Side-chain edits in a minibinder against a Flavobacterium thioredoxin family protein

Target sequence: MKKIVSITLLLFAVSFGYSQKSYGISFKELEQKMAQQPRPILIKMYTGWCAICKIQDKQIEKDSALQQLFANNYYYIELDAESREPITFNTTIYTFIPHGTGGLHALAALLGDAKGAYPSWVLLSPDYKIEARYNGLIKSRELVKILSQFSEQH

Starting binder sequence: QSLREAMERALRRIEREARREVRRAGGSDRRRLERELERLFRQLESAIDFADDDAEELKEYLEAIAQSSGPFRDIVEQFMNFLDEVINQ

Here is the predicted structure of the unmutated complex.
């Protein structure tokens, strides 16, 4: 038996975990988690060129109450709007749409608007209905207020 | 006047100058440069509004934007220098 196979599986598992924040989940996890326990879904869209998206991330990282809302009351997911990876969302597979030397992920096109303003926020109900959209930076205390009120009503 | 208002005035002045220069000298890259400038100035505006009157937060935000600005880093450094002038007077 080649020990190389065992080492490869270990490295693959570790690499898979490093792309994920402790208070969020991946799209790969979402379908199983929704089947087990439906929750509202909060998606923050970003791009590699969006410097202010990192400002938003730092605001989230400093706010433990917001992180607890993300982890306990929502499925929080970050979407690279220019991702080249296929994404399954609500049983449909979405792929990258090329445009010249760049493009846009089809899921980002479905969830967002055509303006390409980031960060971009989408709130979905437990039955995958879009409840709200917002483009831009949001203060972490404002997010806590909005998400607490929405969670109490649902 | 507030810090946010001072930085917004500087933003509008520098934006007009940068857009004028790209229109004048852009050549075959003009449309790409115009898109990149628009992205930059929207982010600078968002950072100024988000920091409001907090100069330390704004400086941190401008440093993050500068690291991602590529050929337009000097524009962000102009804003950072102006911020330093405002808070040191």

All structures here were computed, and every statement about binding is a prediction from a modelled interface rather than a measurement.

(1) The first variant put leucine in place of the binder's Arg39 and methionine in place of its Phe50, both in helix 2. The arginine had rested against target Trp49, and the phenylalanine against target Gln59, Leu137, Ile138 and Lys139, with a backbone hydrogen bond to Lys139. In this model, the pair appeared to leave the binder worse at binding. The variant could not be placed reliably and neither edit could be blamed separately, so the starting design remained the parent.

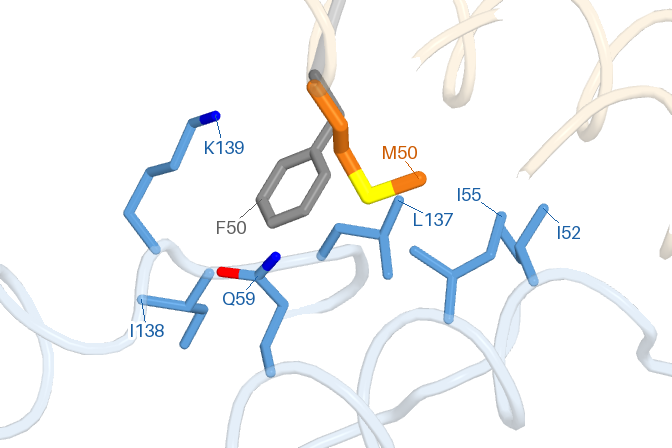
Methionine in place of Phe50, overlaid on the parent's pose near target Gln59 and Leu137 to Lys139, with the old side chain gray, the new one orange and target residues blue. In every panel, a dashed line is a polar contact in that particular model; the text counts only contacts that most of the models share.

(2) Methionine in place of binder Phe50 was next tried alone, removing the ring from target Gln59 and Leu137 to Lys139. This likely left complex formation about unaffected, and the parent was retained. The binder shifted, bringing Met50 against target Ile52 and Gly136. Binder Gln43 and Ile65 left target Ile52, while binder Arg35 hydrogen-bonded to target Thr101, and binder Arg42 and Gln43 engaged target Trp49. These new contacts may have offset the losses.

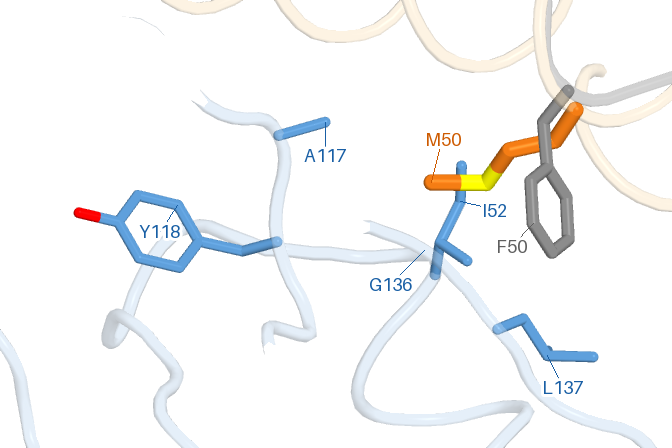
Methionine in place of Phe50, with the old binder overlaid on the new pose near target Ile52, Gly136 and Leu137.

(3) Aspartate was put in place of binder Tyr61, which lay against target Ile55 from helix 3. The aspartate form was predicted to perform far better than the parent, and it became the new parent. Asp61 still touched Ile55, and binder Ser68 now reached target Ala51. A short side chain may have let the helix settle more closely, and a negative charge plausibly suited this lysine-rich face of the target.

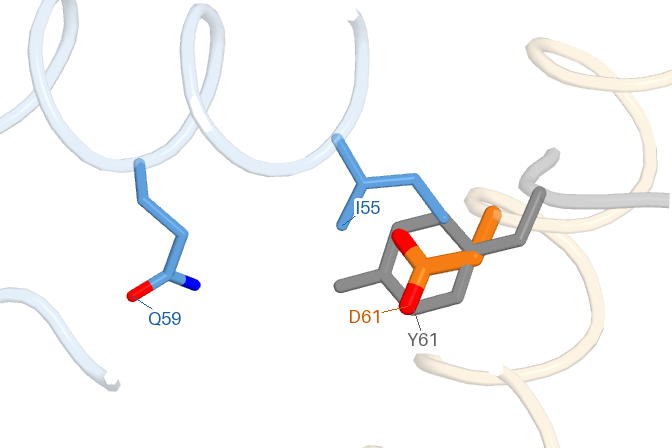
Aspartate in place of Tyr61, beside target Ile55 and Gln59.

(4) Aspartate was put in place of binder Glu57, a helix 3 residue that formed a salt bridge with target Lys139. Predicted affinity decreased, and the edit was dropped. Asp57 made no lasting contact with the target. It carried the same charge but was one methylene shorter, probably too short to reach the lysine.

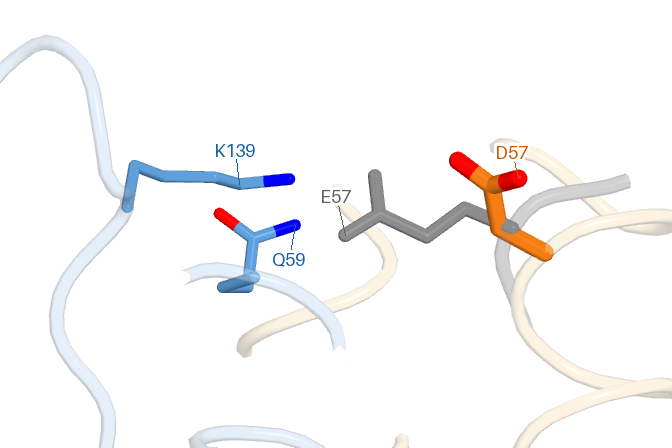
Aspartate in place of Glu57, with target Gln59 and Lys139.

(5) Leucine was put in place of binder Phe50, whose contacts in this parent included target Ile55 as well as Gln59 and Leu137 to Lys139. In the model, the edit appeared to leave the binder far worse at binding, and it was discarded. No dependable placement emerged. Hydrophobicity alone seemed insufficient, perhaps because a branched side chain could not cover the same surface as a flat ring.

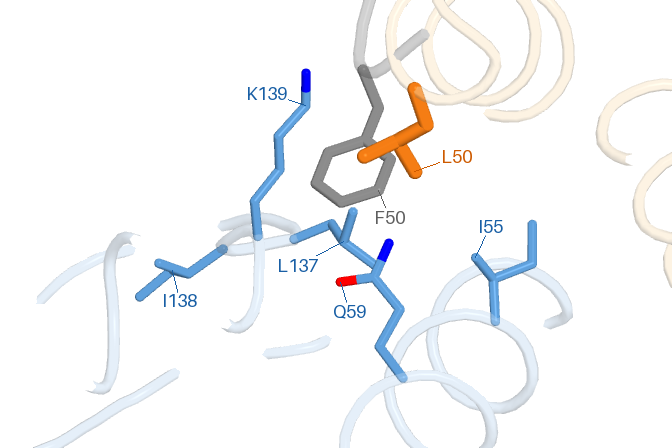
Leucine in place of Phe50, with target Ile55, Gln59 and Leu137 to Lys139.

(6) This variant had methionine in place of both binder Gln1, which made no persistent target contact, and binder Ser68, which touched target Ala51 from helix 3. The pair likely favored complex formation, and both edits passed into the parent. Met1 remained uninvolved, whereas Met68 lay across target Cys50, Ala51 and Lys54. The longer nonpolar side chain at position 68 was the more plausible cause, although neither edit was tested alone.

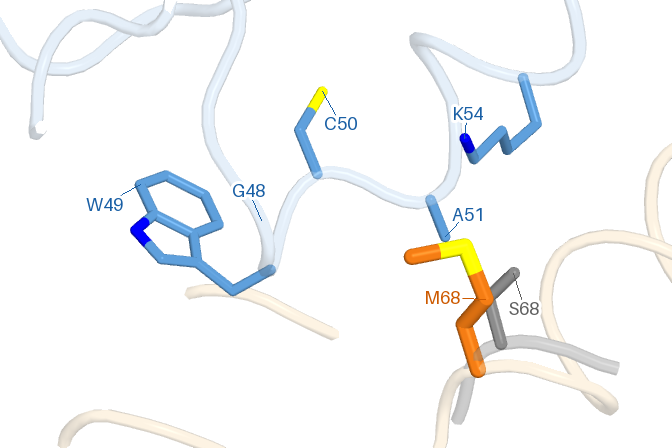
Methionine in place of Ser68, beside target Trp49, Cys50, Ala51 and Lys54.

(7) Leucine was put in place of binder Ile65, which sat in helix 3 against target Ala51, Ile52 and Ile55. The leucine form was predicted to perform far worse than the parent and was not kept. Leu65 touched the same residues, and binder Gln43 even added a contact with target Cys50. The contacts did not explain the decline, though the position of the side chain's branch may have mattered to the fit.

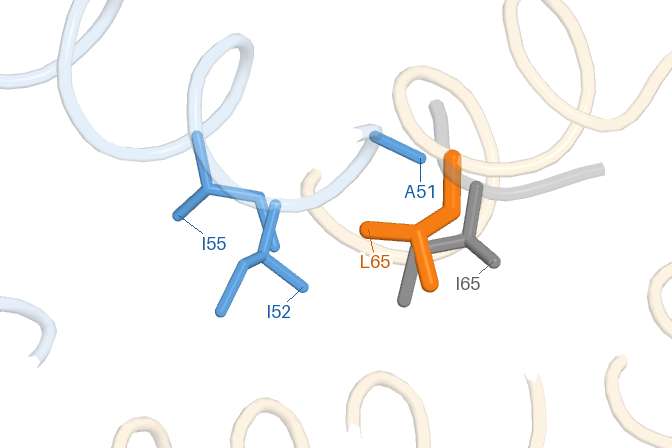
Leucine in place of Ile65, with target Ala51, Ile52 and Ile55.

(8) Glutamine was put in place of binder Phe50, the ring lying against target Ile55, Gln59 and Leu137 to Lys139. Computed affinity decreased sharply, so phenylalanine stayed. The model found no convincing arrangement for the complex. A polar amide was presumably a poor substitute among the target's leucine and isoleucine side chains.

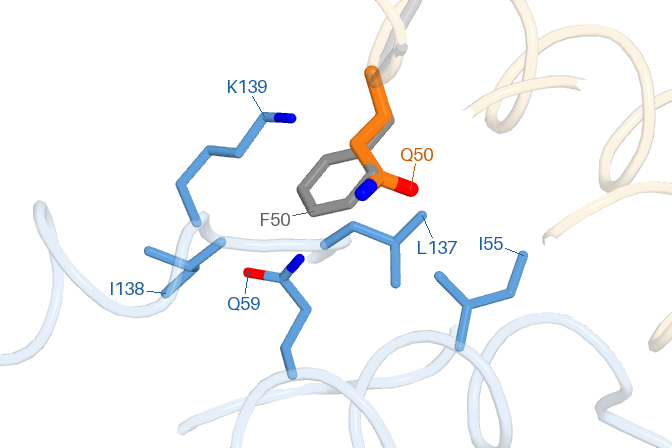
Glutamine in place of Phe50, overlaid on the parent's pose near target Ile55, Gln59 and Leu137 to Lys139.

(9) Threonine in place of binder Arg39 was combined with leucine in place of binder Phe50. The former residue had touched target Trp49, and the latter the patch around target Leu137. In this model, the edits appeared to leave the binder far worse at binding, and neither was kept. The binding geometry was uncertain. Leucine alone had done much the same in an earlier parent, so the effect of threonine could not be discerned.

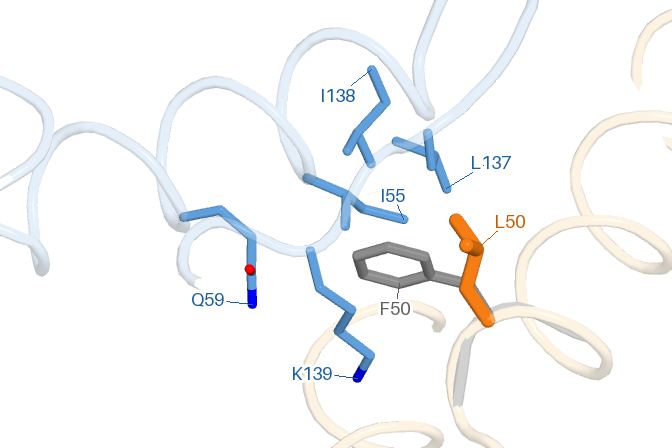
Leucine in place of Phe50, overlaid on the parent's pose beside target Ile55, Gln59 and Leu137 to Lys139.

(10) Glutamate was put in place of binder Asp61, which touched target Ile55. The edit likely disfavored complex formation, by a wide margin, and aspartate was retained. Glu61 still met Ile55, but the binder lost the Glu57 salt bridge to target Lys139, the Phe50 contact with target Ile55 and the Ile65 contact with target Ala51. In exchange, binder Ser46 hydrogen-bonded to the backbone of target Leu137, and binder Met68 touched target Trp49. Since both tyrosine and glutamate fared worse than aspartate, this position seemed to need a short side chain, with charge alone not enough.

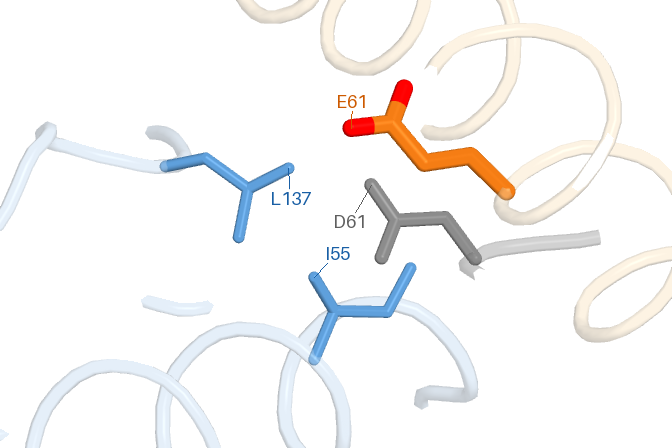
Glutamate in place of Asp61, with target Ile55 and Leu137.

(11) Tyrosine was put in place of binder Phe50, adding a hydroxyl to the ring that touched target Ile55, Gln59 and Leu137 to Lys139. The tyrosine form was predicted to perform worse than the parent and was set aside. Tyr50 kept the backbone hydrogen bond and all the ring's partners except Ile55. Binder Ser46 and Met68 made the same gains as in the preceding variant, but binder Glu57 lost its salt bridge and binder Ile65 left target Ala51 and Ile55. The ring probably preserved much of the fit, while the hydroxyl may have nudged helix 3 away.

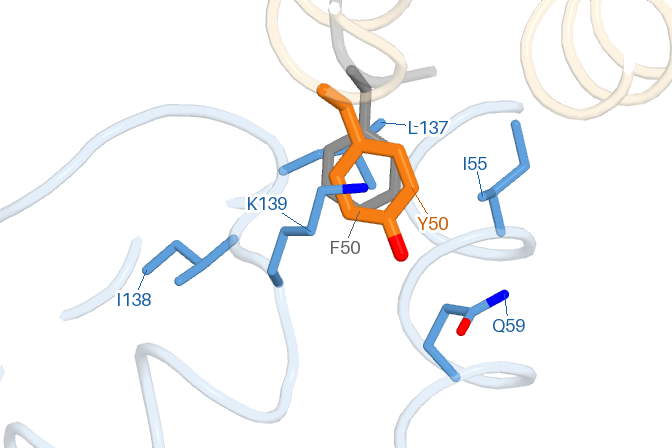
Tyrosine in place of Phe50, with target Ile55, Gln59 and Leu137 to Lys139.

(12) Leucine in place of binder Phe50 was tried alone again, now in the parent carrying Met1 and Met68, where the ring still touched target Ile55, Gln59 and Leu137 to Lys139. Predicted affinity fell steeply, and the parent was unchanged. Once more the binder could not be positioned with confidence, suggesting that the added contacts of Met68 could not compensate for the ring.

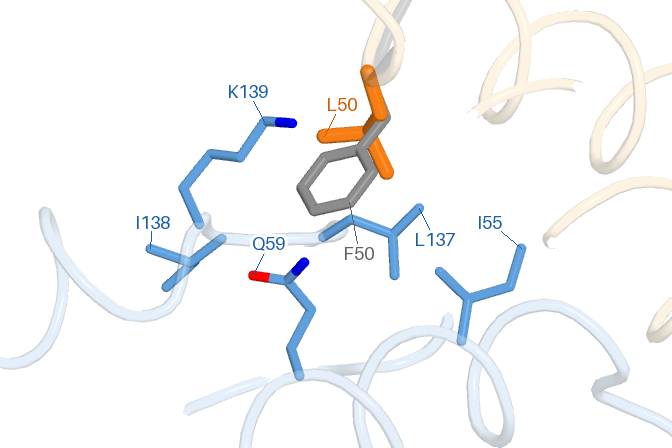
Leucine in place of Phe50, superimposed on the parent's pose with target Ile55, Gln59 and Leu137 to Lys139.

(13) Isoleucine was put in place of binder Ala64, a helix 3 residue that only grazed target Lys58. In this model, the edit appeared to leave the binder better at binding, and it was carried forward. Ile64 lay against target Lys54 and Ile55. Binder Asp61 gained a salt bridge with target Lys58, binder Glu57 a hydrogen bond with target Gln59, and binder Met68 a contact with target Trp49, although binder Ile65 left target Ile52. The larger nonpolar side chain probably filled space that alanine had left empty.

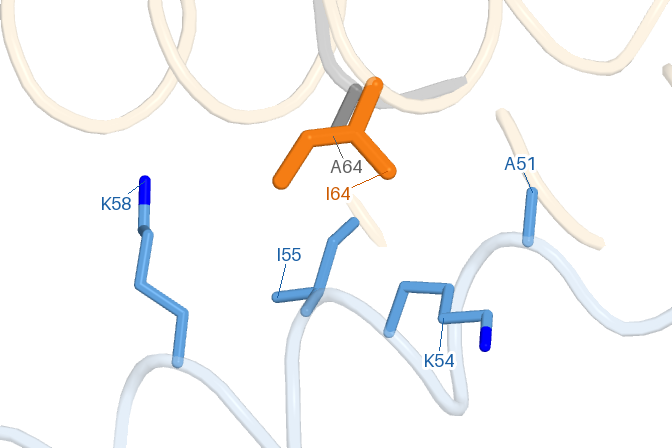
Isoleucine in place of Ala64, with target Ala51, Lys54, Ile55 and Lys58.

(14) Threonine in place of binder Ser46 was paired with glutamate in place of binder Asp52. The serine, in helix 2, had brushed target Ile52 and Leu137, while the aspartate, in a loop, had no regular target partner. The pair likely left complex formation unaffected and was not adopted. Glu52 stayed uninvolved, but Thr46 rested on target Ile52 and binder Met68 touched target Cys50. These gains may have been cancelled as binder Gln43 lost its hydrogen bonds to the backbone of target Ala51 and Ile52, and binder Ile65 left that alanine.

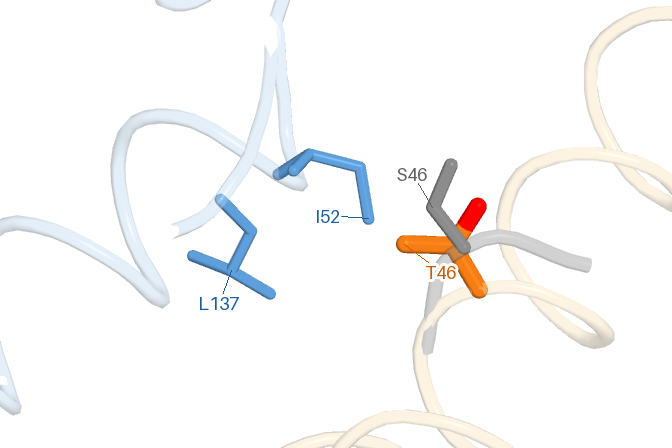
Threonine in place of Ser46, with target Ile52 and Leu137.

(15) Glutamate in place of binder Asp52, the loop residue without a target partner, was then tested alone. This form was predicted to perform on a par with the parent, which was kept. Glu52 also made no stable contact. Binder Gln43 gained target Cys50, while binder Glu57 lost its hydrogen bond to target Gln59 and binder Met68 left target Trp49, apparently with little net effect.

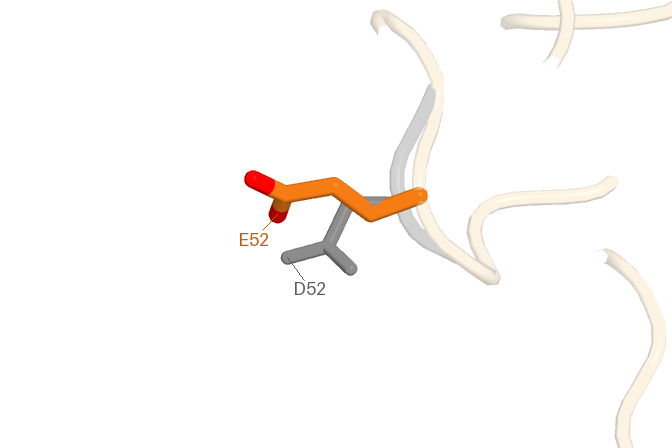
Glutamate in place of Asp52, with no target residue near enough to be drawn.

(16) Alanine was put in place of binder Ser69, which had no sustained target contact from its position in helix 3. Computed affinity was maintained, and the parent stood. Ala69 was equally uninvolved, so the hydroxyl had probably contributed little to the interface.

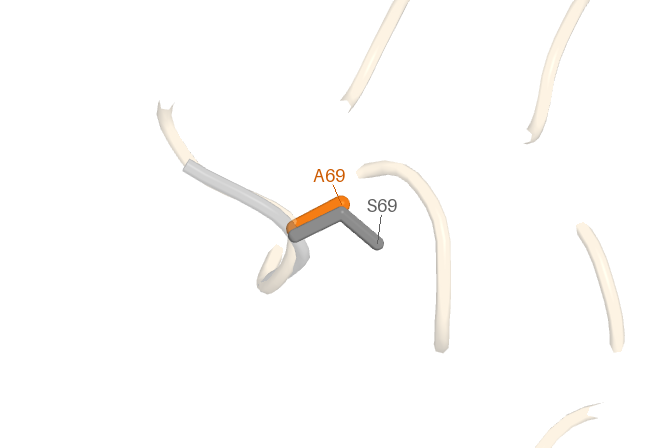
Alanine in place of Ser69, with no target residue close enough to show.

(17) Glutamine in place of binder Glu5 was combined with alanine in place of binder Glu17, two helix 1 positions that did not engage the target. In the model, the edits appeared to leave the binder no better or worse at binding, and they were not retained. Neither new residue made a lasting contact, and the two lost charges were presumably too remote to matter.

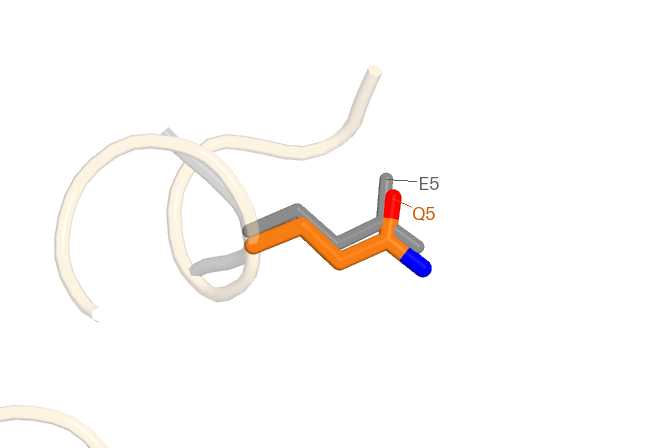
Glutamine in place of Glu5, with no target residue within drawing range.

(18) Lysine was put in place of binder Phe50, which still lay against target Ile55, Gln59 and Leu137 to Lys139. The edit likely disfavored complex formation strongly and was discarded. Lys50 touched only Ile55 and Leu137, and the backbone hydrogen bond to Lys139 was gone. Binder Gln43 and Glu57 also lost hydrogen bonds, to target Ile52 and Gln59 respectively. A slender, positive side chain probably suited neither the nonpolar patch nor the neighboring target lysine.

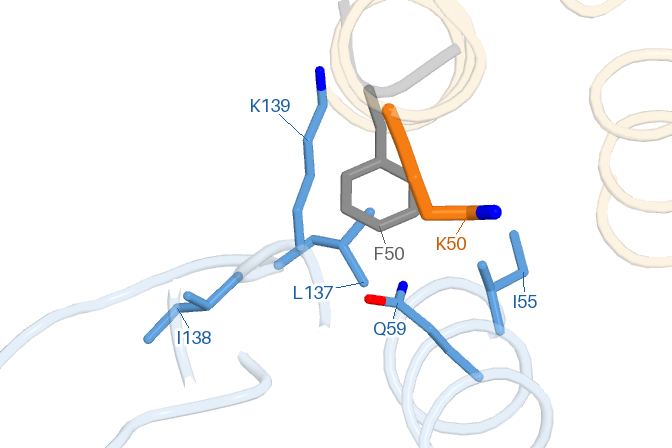
Lysine in place of Phe50, with target Ile55, Gln59 and Leu137 to Lys139.

The best design overall was variant 13, which differed from the start by Met1, Asp61, Ile64 and Met68. Its interface was modelled with confidence, and it was predicted to bind far better than the starting design.

Final binder sequence: MSLREAMERALRRIEREARREVRRAGGSDRRRLERELERLFRQLESAIDFADDDAEELKEDLEIIAQMSGPFRDIVEQFMNFLDEVINQ

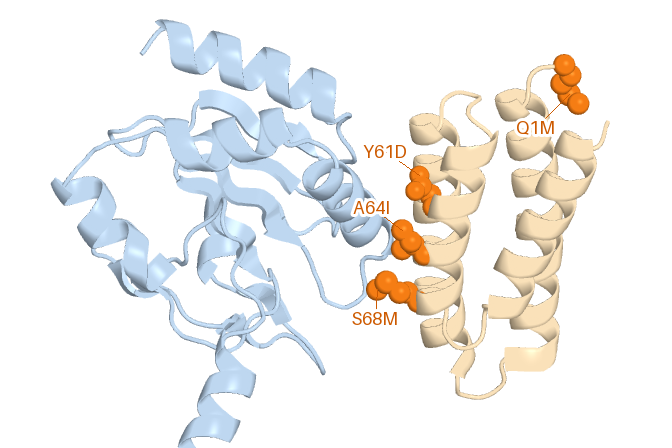
The whole final complex, with the target pale blue, the binder pale orange and the side chains that differ from the start as orange spheres.

Taken together, the predictions favored a binder that covered the target's nonpolar surface and set acidic residues beside its lysines. On binder helix 2, they favored phenylalanine at position 50, against target Ile55, Gln59 and Leu137 to Lys139. Tyrosine was worse there, and leucine, glutamine and lysine far worse; methionine held level only in the starting design and with a shifted pose. Binder Arg39 lay against target Trp49, and binder Gln43 hydrogen-bonded to the backbone of target Ala51 and Ile52, although neither was edited alone.

On binder helix 3, the predictions favored nonpolar side chains at positions 64, 65 and 68, covering target Trp49, Ala51, Lys54 and Ile55: isoleucine at the first two and probably methionine at the third. They also favored the long Glu57 for reaching target Lys139 and the short Asp61 beside target Ile55 and Lys58, while the unedited binder Glu60 paired with target Lys58 and Lys62. The edits to avoid included seemingly conservative ones, namely aspartate at binder position 57, glutamate at 61 and leucine at 65. Those tried at binder positions 5, 17, 52 and 69, away from the contact surface, made little predicted difference.